# Tuning an antibody against a nitrogenase-associated protein

The target is a nitrogenase-associated protein from Bacillota: MAQIIFYTKNGCMGGARQKALLESYGHTVEERSLLDTEWTPETLQPYLAGLELKDWFNPNAPSVKAGRVVPGALSREETLELLCSDPILIKRPLINTGSQVFAGFDSEYLKEIGLCEVPSGYNTGCQMKDQGSACSSSEA

The starting binder is an antibody Fv: VH: QVQLVQSGAEVKKPGASVKVSCKAFGYTFTKYNMHWVRQAPGQGLEWVGWIQRGSGDTNYAQKFQGRVTMTRDTSISTAYMELSRLRSDDTAVYYCARGPLIDTSTPDRGYWGQGTMVTVSS VL: DIQMTQSPSSVSASVGDRVTIACRASQSISKNLNWYQQRPGKAPQLLIYAASTLASGVPSRFSGSGSGTDFTLTINSLQPEDFATYYCQQTSYVPYTFGGGTKLEIK

Modelled complex:
Amino acid sequence: MAQIIFYTKNGCMGGARQKALLESYGHTVEERSLLDTEWTPETLQPYLAGLELKDWFNPNAPSVKAGRVVPGALSREETLELLCSDPILIKRPLINTGSQVFAGFDSEYLKEIGLCEVPSGYNTGCQMKDQGSACSSSEA
Amino acid sequence: QVQLVQSGAEVKKPGASVKVSCKAFGYTFTKYNMHWVRQAPGQGLEWVGWIQRGSGDTNYAQKFQGRVTMTRDTSISTAYMELSRLRSDDTAVYYCARGPLIDTSTPDRGYWGQGTMVTVSS
Amino acid sequence: DIQMTQSPSSVSASVGDRVTIACRASQSISKNLNWYQQRPGKAPQLLIYAASTLASGVPSRFSGSGSGTDFTLTINSLQPEDFATYYCQQTSYVPYTFGGGTKLEIK
């Protein structure tokens, strides 16, 4: 059982499902607003360090979809500055378990570190909805 | 020091539009989200929407969707809220506010503009 | 939308009293809750954010607690300048809805 700090975008149902899954494993989850957090290169970089530079980005962000921001095109330092100034660009979720920090909700990694097992067919990300559920036009 | 200075009071007729400005001083304008909140006379606070730091993406409360547009001019550190197709129940004081950021090294301080009275009457 | 319910809607108290104000969210908002003070004719001022973090410059007689759906603002040893209206606001889900307010009046 861990005391988890979980940074996500406000109102994203994918994030809500991920939080619920973590809670079902007995973890305490404190959800924080990614968009309302003061990020610096020093506080952000540890979450992203295990990923390739292009994978530090939220692919659904408007400027990424529009091609105005190209993941992986900037230097590491320039990428950190950009992500800190424009948090909607950051890969979600950012997770702090107390012992380690990381980004994303990869089922293989989560099992490897013993945090949770993501069930087959579990809808953990922002998905196309069956009915008018919460990952609205702001799933960016 | 941090300060938000809003444009002056407006009197409008139903069906018109109003554009309220909010000029920011004393901080890096694009590093903080800007919220718009209104308060009808004798009533509580109502969140209208925000413009996000960085790229300037917006979100609006559903009741204003399609009638409100929030913009900014980063070269003059100024945020704008435009409300169209005004009706008498849009009469309110409109505030801009810089909301606090969490996980700062020292406690943040929220900042509010002085408010702009918008009166809609025939 | 998350509905925020404040209680009581008004309270009368004397200088020196301890007052508590409650705020309930219609669904869990974790610790994503702000408290504001508004004096008559003035803009609101932030008191507390993240449920319990005192904003810079706010006197220590103010405190906030709670997580999930139930939150409390406490004012210890009321001062004359504390007679105002208090609002909670959730910051977990857009739109960032406010509670209805609690008016604190001199007894």

The site centers on target residues Glu30 to Glu38, a strand running into an acidic loop, with Tyr7, Asn10, Pro62 and Ser85 to Ile88 nearby. The heavy chain covers the acidic loop, while the light chain reaches Asn10, Glu31 and Asp36. Numbering is sequential along each chain, rather than following an antibody scheme.

Every structure and outcome here is a computational prediction, untested by experiment. Each design is compared with the baseline, the best design so far.

## Design 1

Problem: Heavy-chain Ile102 rests against target Arg32 and Thr37 and makes backbone hydrogen bonds with Asp36 and Glu38. Light-chain Lys31 grazes target Glu30. What does heavy-chain I102L/light-chain K31I do?

Solution: Predicted affinity falls sharply, and no reliable binding mode emerges. Isoleucine's β-branch may favor the extended backbone that pairs with the target loop, though either mutation could be responsible.

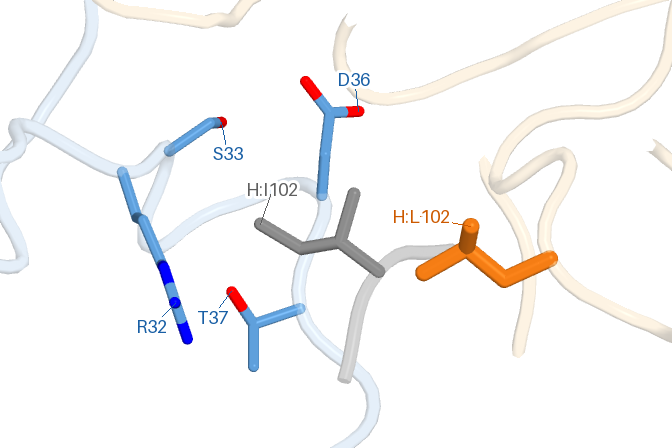
Heavy-chain I102L is overlaid on the baseline pose, with the old side chain gray, the new one orange, and target Arg32, Asp36 and Thr37 blue. In every panel, a dashed line is a polar contact in that particular model; the text goes by what most predictions agree on, which may be fewer bonds.

## Design 2

Problem: Heavy-chain Asp57 brushes target Pro62 and Ile88, while heavy-chain Asp103 hydrogen-bonds to Tyr7 and forms a salt bridge with Arg32. How does D57Q/D103A fare?

Solution: The pair is computed to be highly unfavorable, leaving the antibody's placement uncertain. Alanine can make neither of the aspartate's polar interactions, a plausible cause.

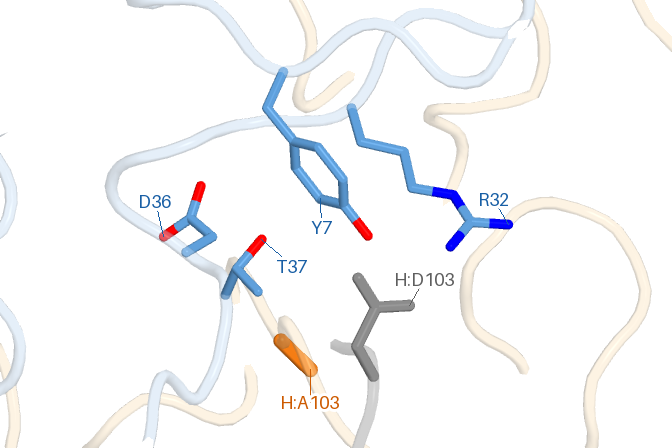
Heavy-chain D103A is overlaid on the baseline pose near target Tyr7 and Arg32.

## Design 3

Problem: Heavy-chain Ile102 lies against target Arg32 and Thr37, and light-chain Tyr93 against Gly11. What follows from heavy-chain I102L/light-chain Y93K?

Solution: The design is predicted to bind far more weakly, with no clear docking position. Leucine may fit poorly, or flexible lysine may be a poor substitute for a flat ring.

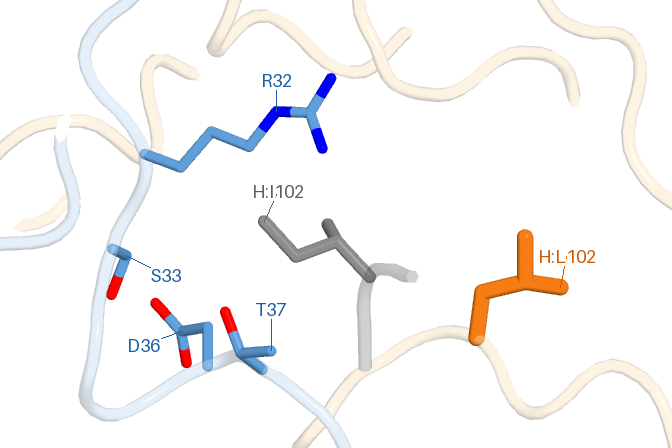
Heavy-chain I102L is superimposed on the baseline beside target Arg32 and Thr37.

## Design 4

Problem: Light-chain Ser28 skims target Lys19, and light-chain Asn32 hydrogen-bonds to the Glu31 backbone. What is the effect of S28D/N32Q?

Solution: It is predicted to be strongly deleterious, and the complex is poorly defined. Glutamine's extra methylene might push its amide out of hydrogen-bonding position.

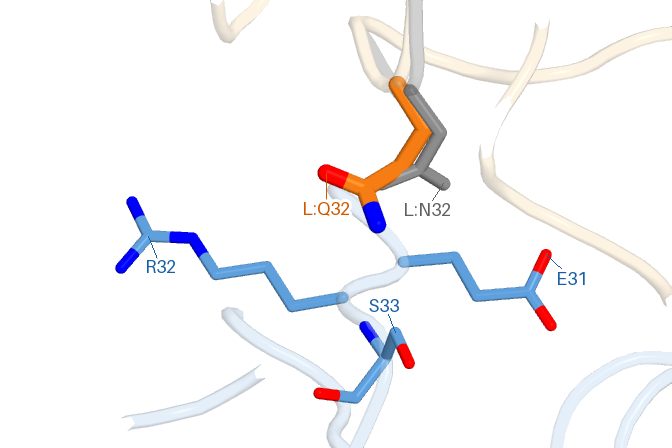
Light-chain N32Q is overlaid on the baseline near target Glu31, Arg32 and Ser33.

## Design 5

Problem: Heavy-chain Thr30 just reaches target Ser85, while heavy-chain Leu101 leans on Asp36 and Glu38. What happens with T30V/L101S?

Solution: Predicted affinity falls steeply. The antibody docks differently, and neither new residue keeps a consistent target contact. Serine may be too small to cover the loop as leucine does.

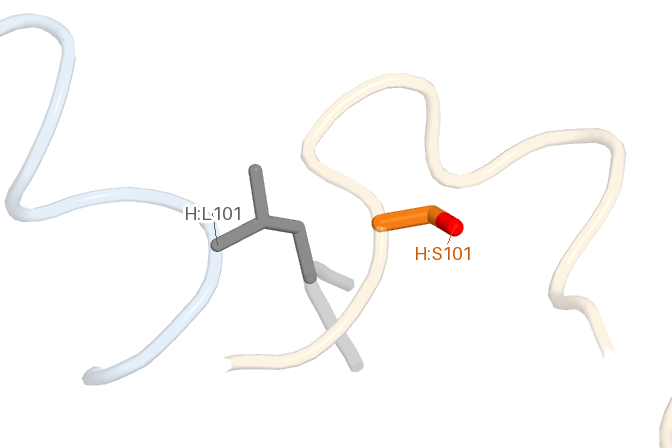
Heavy-chain L101S is shown with the binders superimposed and no target residue close enough to draw.

## Design 6

Problem: Heavy-chain Asp57 sits at the edge of target Pro62 and Ile88, and heavy-chain Asp103 engages Tyr7, Arg32 and Thr37. How does D57E/D103Y compare?

Solution: Much weaker binding is predicted, without a dependable pose. Tyrosine adds bulk and removes the charge that pairs with target Arg32, which probably accounts for the loss.

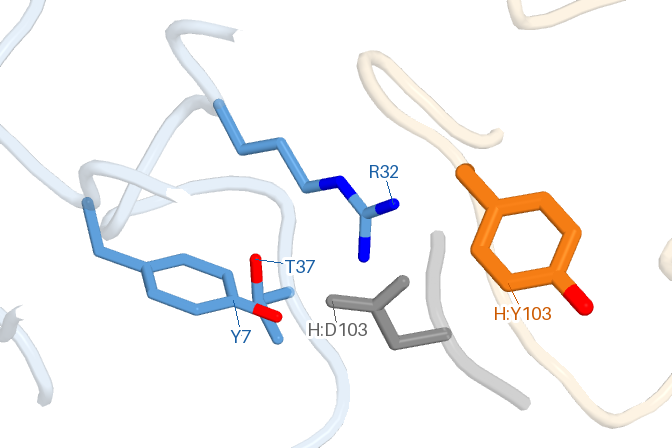
Heavy-chain D103Y is placed on the baseline pose among target Tyr7, Arg32 and Thr37.

## Design 7

Problem: Heavy-chain Ile102 pairs with the target loop's backbone, and the backbone of light-chain Thr91 hydrogen-bonds to target Asn10. What about heavy-chain I102L/light-chain T91L?

Solution: The combination is computed to be very unfavorable, and no convincing complex forms. I102L is a recurring suspect, although a larger residue at light-chain 91 could also crowd its neighbors.

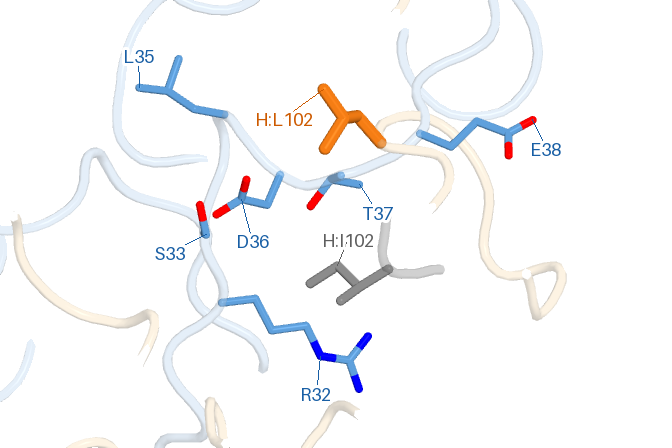
Heavy-chain I102L is overlaid on the baseline beside target Arg32 and Leu35 to Glu38.

## Design 8

Problem: Heavy-chain Lys31 has no lasting target contact, while the backbone of light-chain Ser92 hydrogen-bonds to target Asn10. What does heavy-chain K31E/light-chain S92T change?

Solution: Predicted affinity falls a long way, and the binding mode becomes uncertain. The contacts offer no clear explanation, though adding negative charge near an acidic site may contribute.

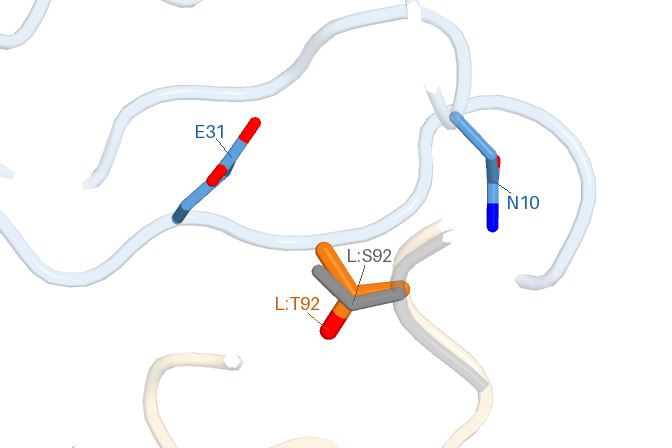
Light-chain S92T is superimposed on the baseline near target Asn10 and Glu31.

## Design 9

Problem: Heavy-chain Gln52 grazes target Leu35 and Ile88. Light-chain Tyr96 rests on target Asn10 and hydrogen-bonds to it and Asp36. How does heavy-chain Q52L/light-chain Y96R fare?

Solution: This design is predicted to bind more tightly and becomes the baseline. Heavy-chain Leu52 nestles against target Leu35, and light-chain Arg96 forms a salt bridge with Asp36. Target Asn10 loses its bond to light-chain Thr91 but gains packing from light-chain Tyr93. Both the hydrophobic match and the charge pairing plausibly help, and their contributions cannot be separated.

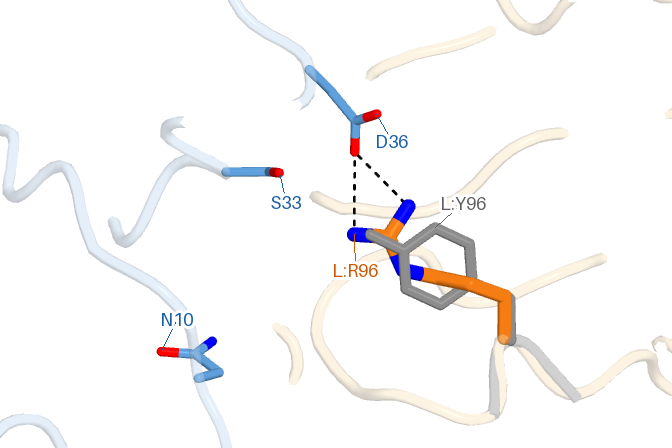
Light-chain Y96R is shown with target Asn10, Ser33 and Asp36.

## Design 10

Problem: Heavy-chain Thr30 lightly touches target Ser85, as heavy-chain Asp57 does Pro62 and Ile88. What does T30L/D57M do to the new baseline?

Solution: It is predicted to be severely deleterious, with no trustworthy pose. Such faint original contacts do not explain a loss this large.

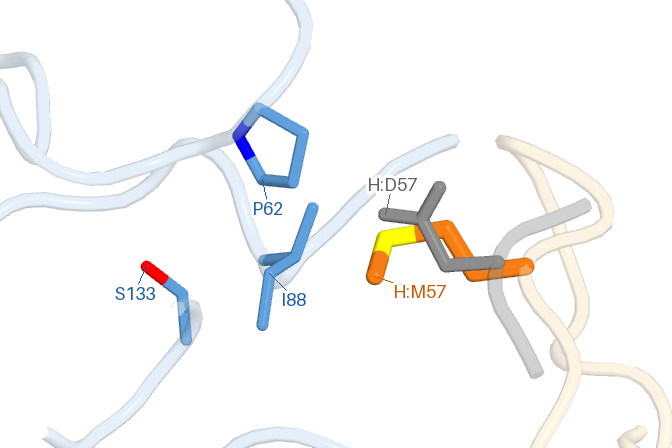
Heavy-chain D57M is shown with target Pro62, Ile88 and Ser133.

## Design 11

Problem: Heavy-chain Leu52 contacts target Leu35. Heavy-chain Arg53 hydrogen-bonds to the backbone of Leu35 and Thr37 and lies against Pro87. What follows from L52I/R53S?

Solution: Binding is predicted to be far weaker. The pose shifts, and neither new residue holds on to the target. Serine probably cannot span the distance that arginine covers to reach the loop's backbone.

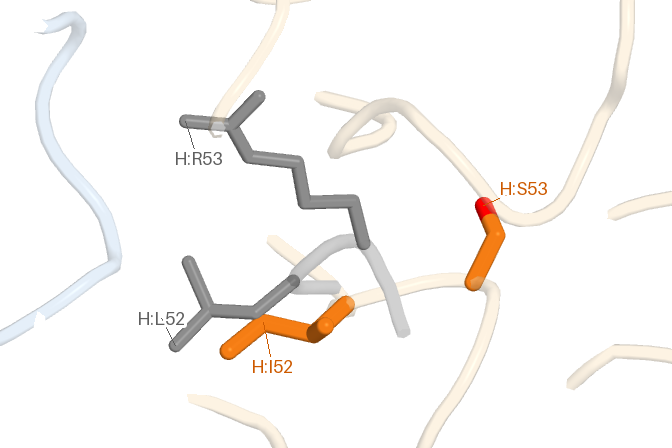
Heavy-chain L52I/R53S is shown with the binders superimposed and no target residue within drawing range.

## Design 12

Problem: Heavy-chain Ile102 sits against target Arg32 and Thr37, while light-chain Ser30 touches Glu31 and hydrogen-bonds to its backbone. What happens with heavy-chain I102L/light-chain S30I?

Solution: Predicted affinity falls heavily, and the docking is unresolved. S30I removes a hydrogen-bonding hydroxyl. Still, I102L has now fared badly with four different partners, suggesting that isoleucine's shape matters, although the mutation is not tested alone.

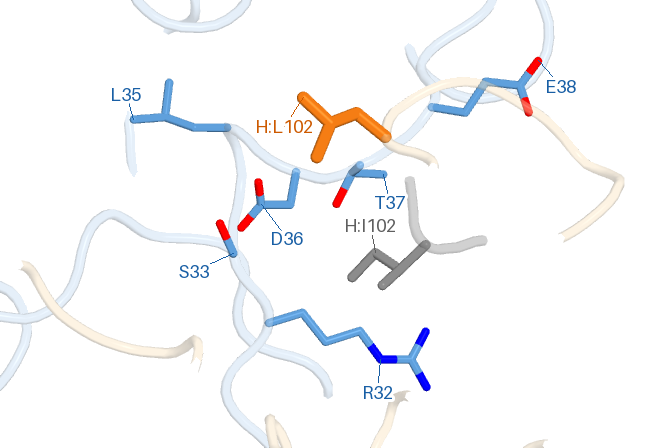
Heavy-chain I102L is placed on the baseline pose near target Arg32, Asp36, Thr37 and Glu38.

## Design 13

Problem: Heavy-chain Pro100 brushes target Asp36, the salt-bridge partner of light-chain Arg96. How does heavy-chain P100L/light-chain R96K compare?

Solution: The computed result is strongly unfavorable. The antibody moves, leaving heavy-chain Leu100 and light-chain Lys96 in only glancing contact with target Ser75 and Leu74, respectively. Proline may brace the CDR-H3 loop, and lysine may not reproduce arginine's hydrogen-bonding geometry despite sharing its charge.

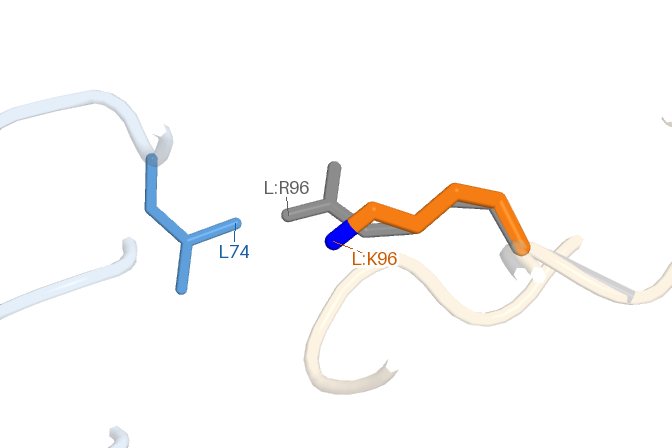
Light-chain R96K is shown near target Leu74, with the binders superimposed.

## Design 14

Problem: Heavy-chain Asp57 only skims target Pro62 and Ile88, and heavy-chain Thr104 rests on Glu38. What is the effect of D57E/T104S?

Solution: Predicted affinity rises, and both mutations join the baseline. Heavy-chain Glu57 now packs against target Pro62 and Ile88, while heavy-chain Ser104 keeps the Glu38 contact. Glutamate's longer reach is a likely reason, though T104S may contribute. D57E also appears in design 6, on a different baseline, which points toward D103Y as the trouble there.

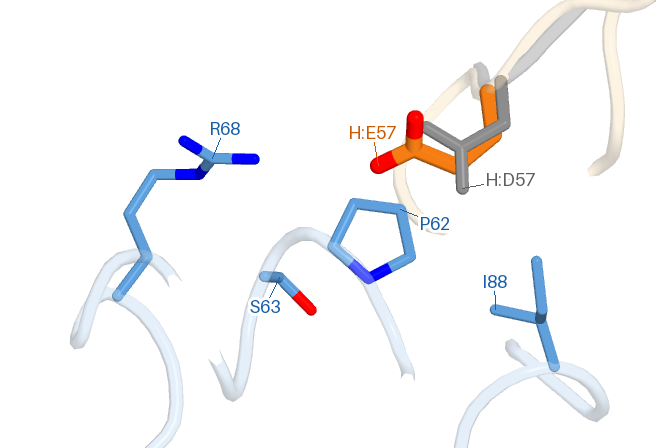
Heavy-chain D57E is shown with target Pro62, Ser63, Arg68 and Ile88.

## Design 15

Problem: Heavy-chain Gly54 shares a backbone hydrogen bond with target Ser85, and heavy-chain Leu101 covers Asp36 and Glu38. What does G54D/L101F do?

Solution: The pair is predicted to be highly deleterious, with no well-defined complex. Aspartate might strain the glycine turn or repel target Asp86, and phenylalanine might be too bulky for leucine's place.

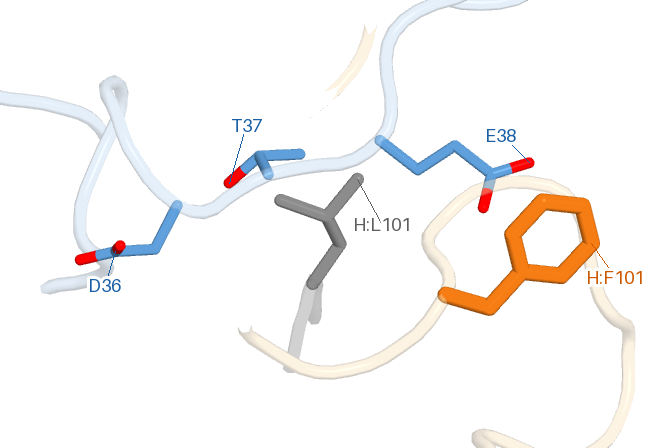
Heavy-chain L101F is overlaid on the baseline beside target Asp36, Thr37 and Glu38.

## Design 16

Problem: Heavy-chain Glu57 meets target Pro62 and Ile88, and heavy-chain Ile102 meets Arg32 and Thr37. What about E57F/I102N?

Solution: The antibody is predicted to bind much more weakly and cannot be placed reliably. Polar asparagine probably sacrifices isoleucine's packing. Phenylalanine, like methionine earlier, may also be a poor replacement for an acid at heavy-chain 57.

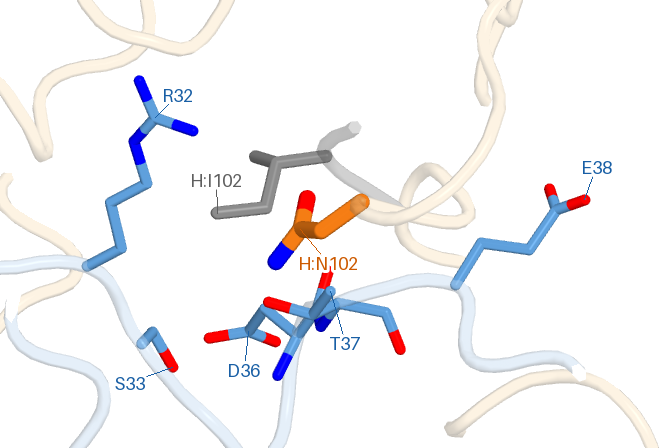
Heavy-chain I102N is superimposed on the baseline near target Arg32 and Asp36 to Glu38.

## Design 17

Problem: Heavy-chain Leu101 lies across target Asp36 and Glu38, and light-chain Tyr93 against Asn10. How does heavy-chain L101P/light-chain Y93P fare?

Solution: Predicted affinity falls drastically, leaving no credible pose. Proline restricts the backbone and lacks the reach of either original side chain, so both antibody loops could lose shape as well as packing.

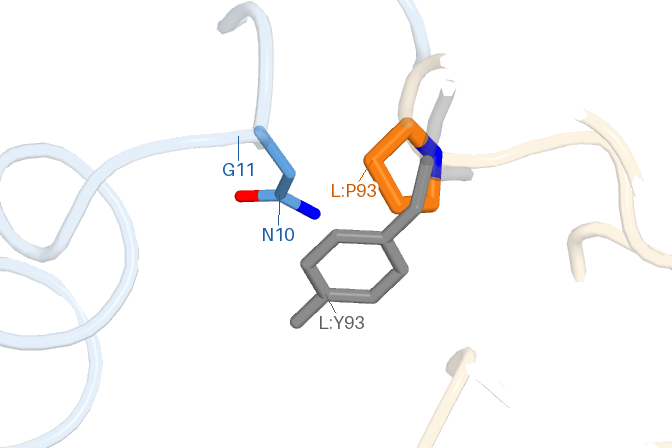
Light-chain Y93P is overlaid on the baseline beside target Asn10 and Gly11.

## What this target wants

The best overall is design 14, which carries heavy-chain Q52L/D57E/T104S and light-chain Y96R. It is predicted to bind far more tightly than the start, with a confidently modelled interface.

Its sequence is: VH: QVQLVQSGAEVKKPGASVKVSCKAFGYTFTKYNMHWVRQAPGQGLEWVGWILRGSGETNYAQKFQGRVTMTRDTSISTAYMELSRLRSDDTAVYYCARGPLIDSSTPDRGYWGQGTMVTVSS VL: DIQMTQSPSSVSASVGDRVTIACRASQSISKNLNWYQQRPGKAPQLLIYAASTLASGVPSRFSGSGSGTDFTLTINSLQPEDFATYYCQQTSYVPRTFGGGTKLEIK

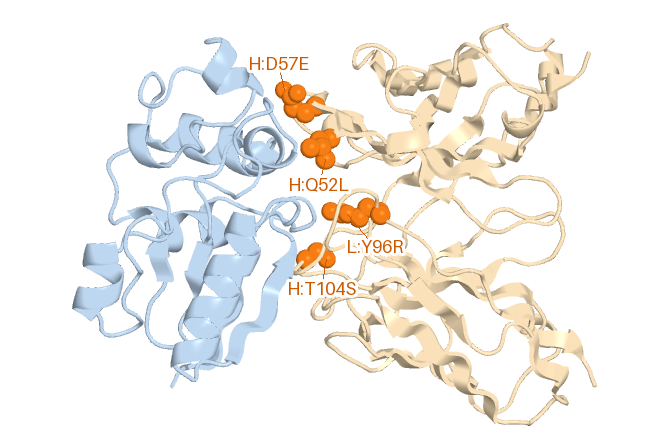
The final complex shows the target in pale blue and the binder in pale orange, with side chains that differ from the start as orange spheres.

The predictions favor a heavy chain that grips the backbone of the target's Leu35 to Glu38 loop. That means long, hydrogen-bond-donating Arg53, aliphatic Leu101 and β-branched Ile102, alongside acidic Asp103 for target Tyr7 and Arg32. A small hydroxyl side chain serves at heavy-chain 104.

Around that core, they favor leucine at heavy-chain 52, joining heavy-chain Trp50 on target Leu35, and glutamate at heavy-chain 57 to reach target Pro62 and Ile88. In the light chain, they favor Arg96 opposite target Asp36, Ser30 at target Glu31, and Ser92 and Tyr93 around target Asn10.

Because the mutations come in pairs, each single-position preference is an inference. With that caveat, the predictions argue against removing the salt bridges, resizing the core side chains, or swapping loop glycines and prolines in or out. Even conservative-looking changes, such as heavy-chain I102L and light-chain R96K, appear only in designs predicted to bind far more weakly.